# Shaping a nanobody against the BRCT domain of Borreliella afzelii DNA ligase

Target BRCT domain: DENKLLVGKKFCITGSFNGYSRPIVIDKLENKGAIFKTCVTKGLDFLVVGEKAGTKLKKALNLNVKIMSFEDIKSYLD

Starting nanobody: EVQLVESGGGLVQPGGSLRLSCAASGFTLSKYLMSWVRQAPGKGLEWIGVILSGGETYYNPSLKSLVTISRDNSKNTLYLQMNSLRAEDTATYYCARGLFTGNPRYRDGLGIWGQGTTVTVSS

Predicted structure:
Amino acid sequence: DENKLLVGKKFCITGSFNGYSRPIVIDKLENKGAIFKTCVTKGLDFLVVGEKAGTKLKKALNLNVKIMSFEDIKSYLD
Amino acid sequence: EVQLVESGGGLVQPGGSLRLSCAASGFTLSKYLMSWVRQAPGKGLEWIGVILSGGETYYNPSLKSLVTISRDNSKNTLYLQMNSLRAEDTATYYCARGLFTGNPRYRDGLGIWGQGTTVTVSS
């Protein structure tokens, strides 16, 4: 089942997403079973990166947390 | 079909330079976060750097002085310029849509990447 890949995965977001509000991006991922986190920590499964990403991106890189664009996540969910 | 094809690898002498290419098909490269990663024989994946859709770049601090990521949107191609190569830079180099930072959990299949191109630094 394609939904299994995100079930239980912890994610955070950073930056802006042309055409989508941040709450909508969070809602779409939560509907697939992912768990939204407000902070980037070592146990985070992935960070979704939009335009003009801030300090969360730098933290994710330093902690070796996977980062992906929303387009990557959206395309993967289809 | 979505594809990434790396090229430009080969044998290079220590101190040399090399530019790798990553041709993308099936998607518009500039819409996505794109990354370069490498894997030395017997070692885990090591991220090199990332270019965001807006063109901003971020690099592994240990490699920052040696590498430059660029792209040519008209050719839908990503580049990795490497300078001052050393034997320890011998590895298979991959481009990827998304970022794989060397954490084994990223091998869960949440990304697209190419077949790799091998760089050997040896006299």

The site centred on target strand I67–S69, flanked by loops and by helices bearing L57, L61, D72 and Y76. The binder's CDR2 and framework covered target L57 and L61, CDR1 reached target E71 and D72, and CDR3 lay against the strand. Numbering is sequential along each chain.

Every structure and binding outcome here was computed rather than measured. Each variant was built on the template, the best design up to that point, and substitutions always refer to the binder.

## The central strand and its flanks

Predicted affinity for the E56Y/L99V/G109V variant went down. Binder E56 had grazed target K52, while the L99 and G109 backbones had hydrogen-bonded to target I67 and Y76, respectively. No reliable pose emerged; the branched valines may have distorted that backbone.

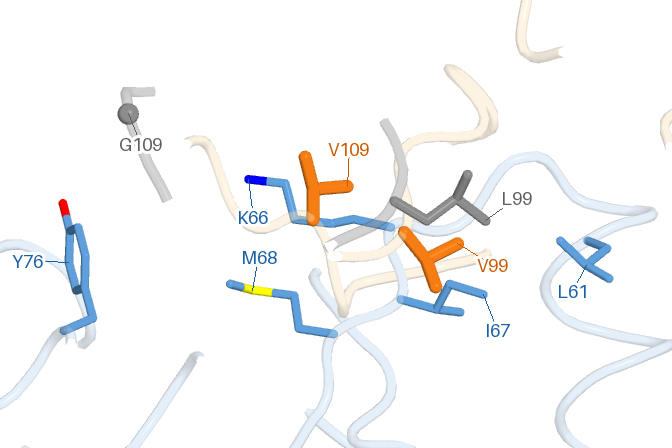
L99V and G109V overlaid on the template's pose near target I67 and Y76, with old side chains gray, new ones orange and target residues blue. Each close-up shows one of several predicted models, with close polar atoms joined by dashes; the text follows the consensus of the predictions, so the two can differ.

For Y32F/Y58L/R97Y, the takeaway was that modelled binding deteriorated. Binder Y32 had rested on target E71 and D72, and Y58 on target L57 and L61. The variant could not be placed with confidence. Losing the salt bridge from binder R97 to target D72 was one plausible cause.

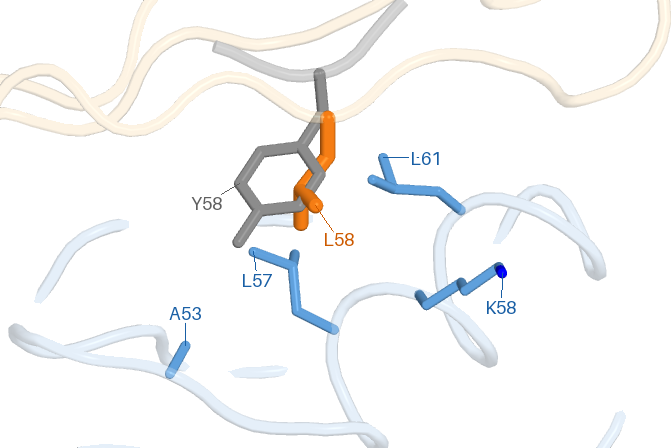
Y58L beside target L57, K58 and L61.

Variant G54R/D108N/L110I led to a predicted affinity loss. Binder G54 and D108 had only brushed the target, whereas L110 had nestled against target K66, M68 and Y76. The new pose was uncertain, and either the altered shape at 110 or the more positive charge could have hurt.

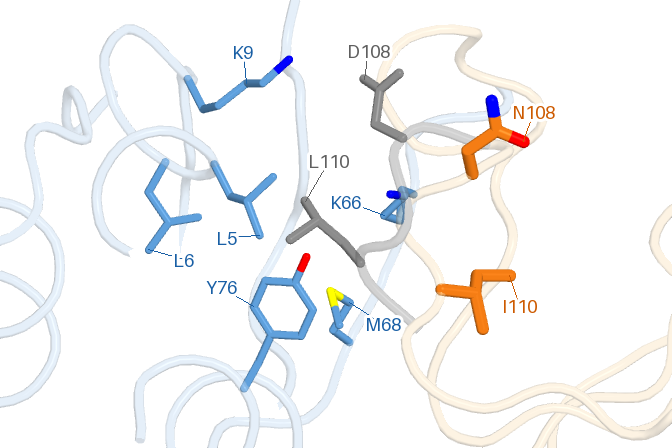
L110I and D108N overlaid on the template's pose near target L5, K66, M68 and Y76.

Against the template, D108I alone likely lost on predicted binding, and gave no dependable pose. Binder D108's faint contact with target L5 hardly explained this, but its negative charge may have suited nearby target lysines.

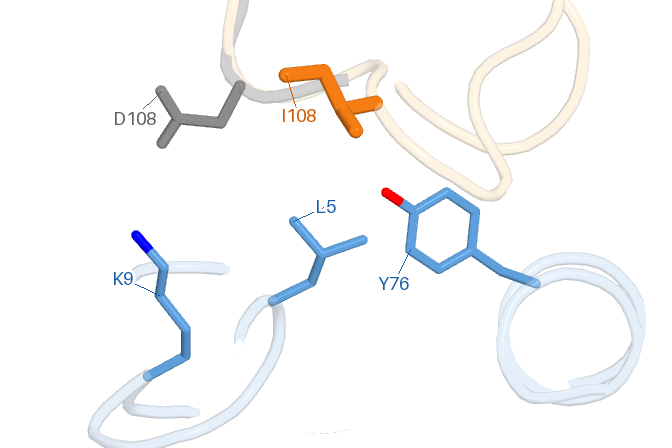
D108I overlaid on the template's pose near target L5, K9 and Y76.

The Y32I/Y58I/R97Y variant's modelled grip was looser than before, its placement unresolved. Two contacting aromatic rings and the salt bridge to target D72 were removed together, so their costs could not be separated.

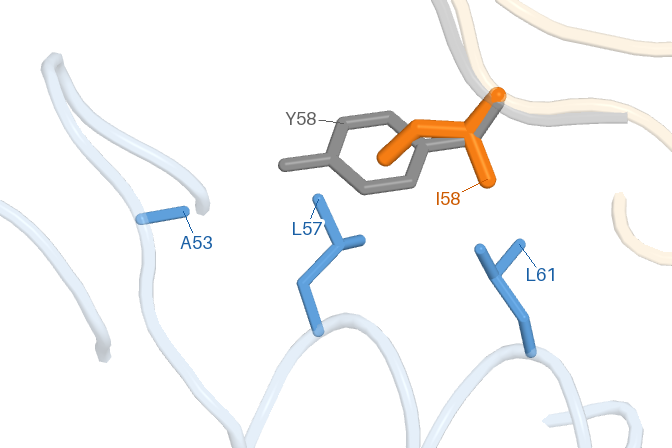
Y58I overlaid on the template's pose near target A53, L57 and L61.

## Hydrophobic patches on either side of the strand

Predicted affinity for the L52F variant fell. Binder L52 had sat against target V49 and L57. Phenylalanine kept the hydrophobic character but yielded no convincing pose, suggesting too little room for its ring.

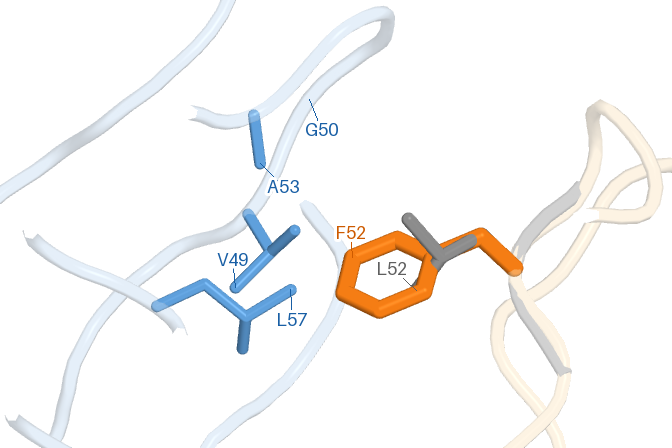
L52F overlaid on the template's pose near target V49 and L57.

The verdict on L110Y was that computed binding deteriorated. Leucine's packing against target K66, M68 and Y76 gave way to an uncertain pose. Tyrosine's hydroxyl may have been costly to bury on this largely nonpolar patch.

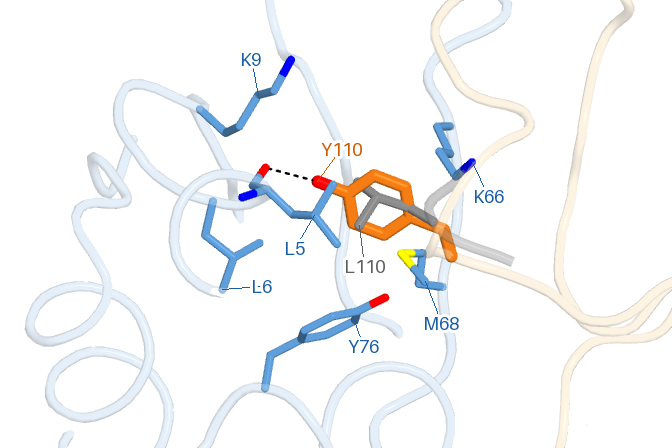
L110Y among target L5, L6, M68 and Y76.

Variant Y32N/G98N/G109L brought a predicted affinity loss and no settled pose, so the starting design remained the template. Binder G98 had skimmed target I67 and D72, and the G109 backbone had bonded to target Y76. Side chains there may have crowded the loop, while Y32N removed a packing ring.

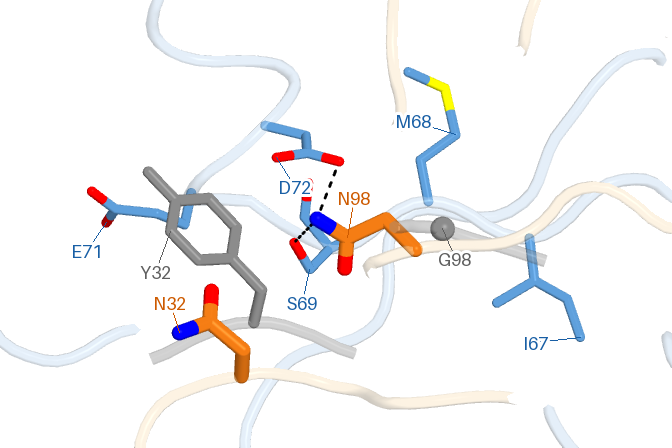
G98N and Y32N near target I67, E71 and D72.

Against the template, L99F/R107S/L110F won on predicted binding by a wide margin, and all three substitutions were carried forward. Binder F99 kept the backbone hydrogen bond to target I67 and added packing against target L61, N64, V65 and I67. Binder F110 retained target M68 and Y76, trading K66 for L5 and I73. Binder position 107 made no lasting contact before or after, and L33 lost its packing against target I67. The two rings probably covered the hydrophobic surface more fully, although no substitution was tested alone.

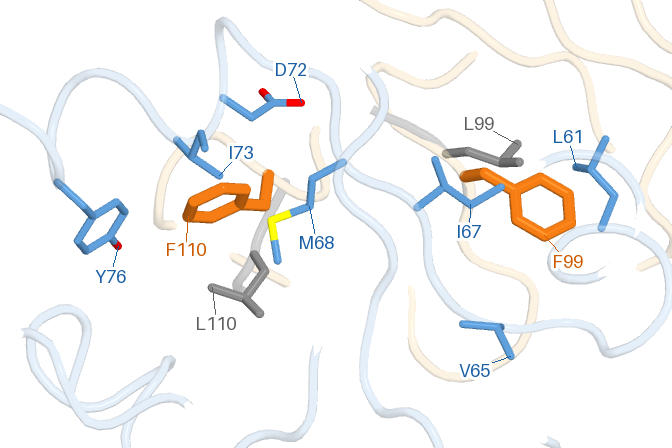
L110F and L99F among target L61, V65, I67, M68, I73 and Y76.

## CDR3 and its neighbours

The S53G/Y106F/D108L variant's predicted grip was looser than the new template's. Binder F106, at a previously unengaged position, met target K9 and made a backbone hydrogen bond to target K66. Binder L108 reached target F46 and M68, and Y58 bonded to the backbone of target A53. Meanwhile, binder position 53 lost its light touch on target E51, and F99 stopped packing against target N64. With so much gained, the contacts did not readily explain the decline.

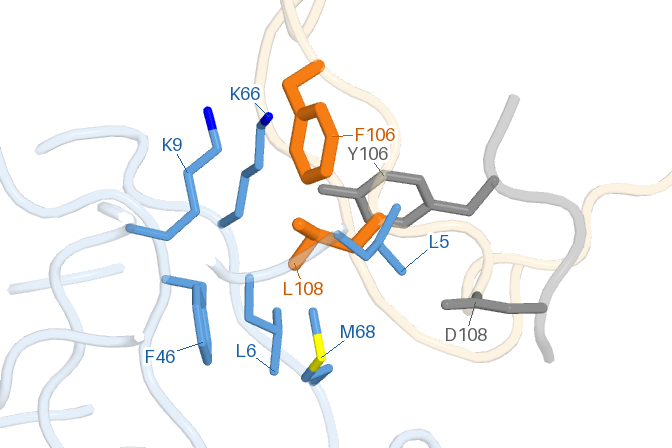
D108L and Y106F near target K9, F46, K66 and M68, with the template overlaid on the variant's pose.

Predicted affinity for Y32P/L52R/F99N dropped sharply, leaving no trustworthy pose. Binder L52 and F99 had faced target L57, L61 and I67, where charged or polar replacements probably fitted poorly. Proline also removed the ring resting on target E71 and D72.

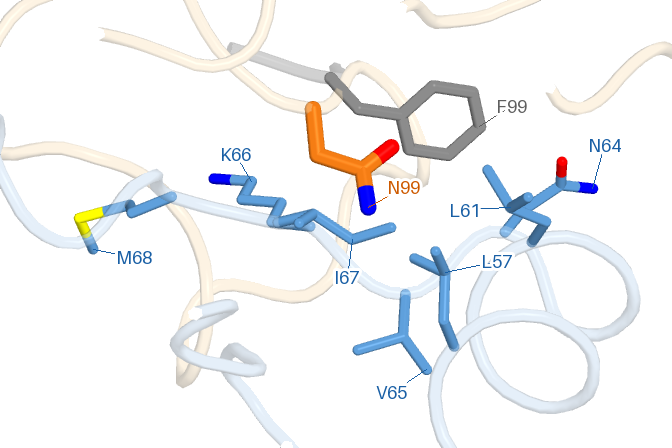
F99N overlaid on the template's pose near target L61, V65 and I67.

For L33I/F99D/Y106I, the takeaway was that modelled binding deteriorated greatly. Binder L33 and Y106 had made little or no contact, so suspicion fell on placing a carboxylate against target L61, V65 and I67. Without a firm pose, this remained an inference.

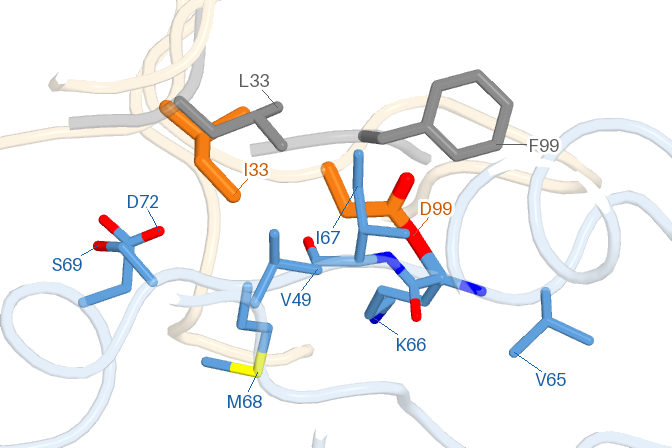
F99D and L33I near target V49, V65 and I67.

Variant Y106W/D108S/F110D produced a large predicted affinity loss and an undetermined pose. Of the replaced residues, only binder F110 had packed closely, against target L5, M68, I73 and Y76. Aspartate there would presumably shed water with little compensation.

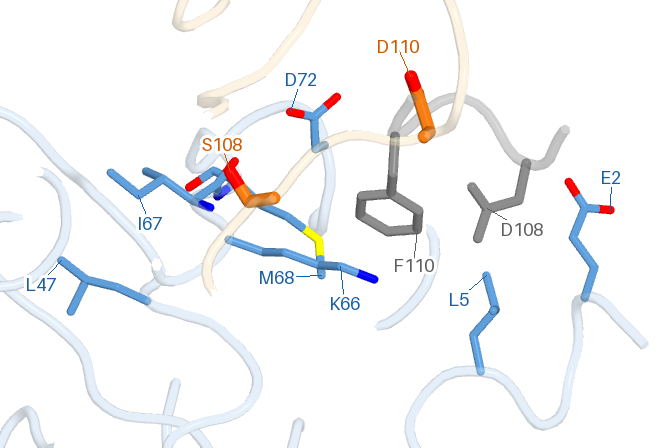
F110D and D108S overlaid on the template's pose near target L5, K66 and M68.

Against the template, Y58W/R97Y/F110I lost heavily on predicted binding and could not be positioned reliably. It enlarged the ring lying on target L57, K58 and L61, removed the charge paired with target D72, and shrank binder position 110. Any of these could have contributed.

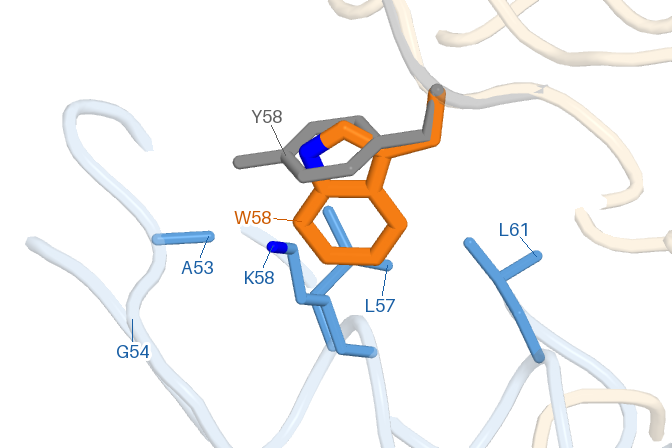
Y58W overlaid on the template's pose near target L57, K58 and L61.

The R97K/F99W/D108I variant's computed grip was far looser, with no clear pose. Lysine may not have matched arginine's reach to target D72, and tryptophan may have overfilled the patch around target I67. However, D108I had already been unfavorable alone, so neither conservative substitution could be blamed outright.

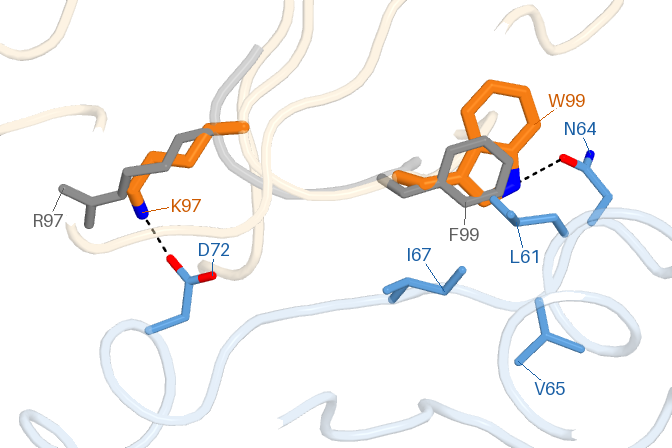
F99W and R97K near target L61, I67 and D72.

## CDR2 and the target's E51–A53 loop

Predicted affinity for the L52P variant went up, and it became the template. Proline lay against target L57 just as leucine had, so the contacts did not explain the gain. Its compact ring may have steadied CDR2 where the larger phenylalanine and arginine had fitted poorly.

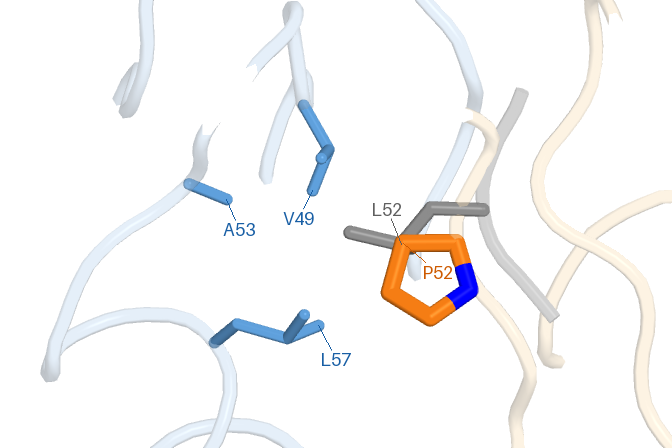
L52P beside target V49, A53 and L57.

The verdict on L29I/G54D/Y106S was that predicted binding improved, and all three were kept. Binder D54 lightly touched target E51, K52 and A53, where glycine had made no persistent contact. Binder S53 regained a hydrogen bond to target E51 seen in the starting design, while P52 stopped packing against target L57. Binder positions 29 and 106 stayed unengaged. Aspartate may have favored the charge of target K52, but its effect was not isolated.

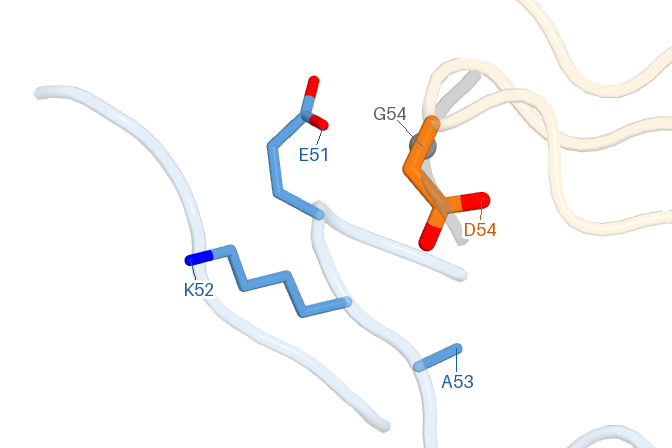
G54D beside target E51, K52 and A53.

## The whole interface

The best design carried L29I, L52P, G54D, L99F, Y106S, R107S and L110F. It was predicted to bind far better than the start, with moderate confidence in its interface.

Best design: EVQLVESGGGLVQPGGSLRLSCAASGFTISKYLMSWVRQAPGKGLEWIGVIPSDGETYYNPSLKSLVTISRDNSKNTLYLQMNSLRAEDTATYYCARGFFTGNPRSSDGFGIWGQGTTVTVSS

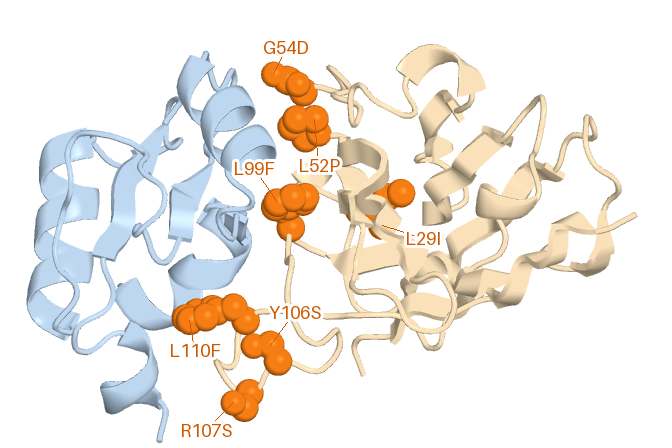
The complete complex, with the target pale blue, the binder pale orange and substituted side chains as orange spheres.

The predictions favored a binder hydrogen-bonded to the backbone of target I67, with a phenylalanine on each side of the strand: F99 toward target L61 and V65, and F110 toward target L6, M68 and Y76. Binder W47, V50 and Y58 also covered target L61, while Y32 rested on target S69, E71 and D72.

Around that core, they favored complementary charges, with binder R97 bridging to target D72 and, in the best design, D108 to target K66. In CDR2 they preferred compact proline at 52, with S53 bonding to target E51.

The clearest choices to avoid, each unfavorable alone, were phenylalanine at binder position 52, isoleucine at 108 and tyrosine at 110. Combined substitutions also argued, less directly, against polar residues at 99, aspartate or isoleucine at 110, and replacing Y32, Y58, R97 or G109.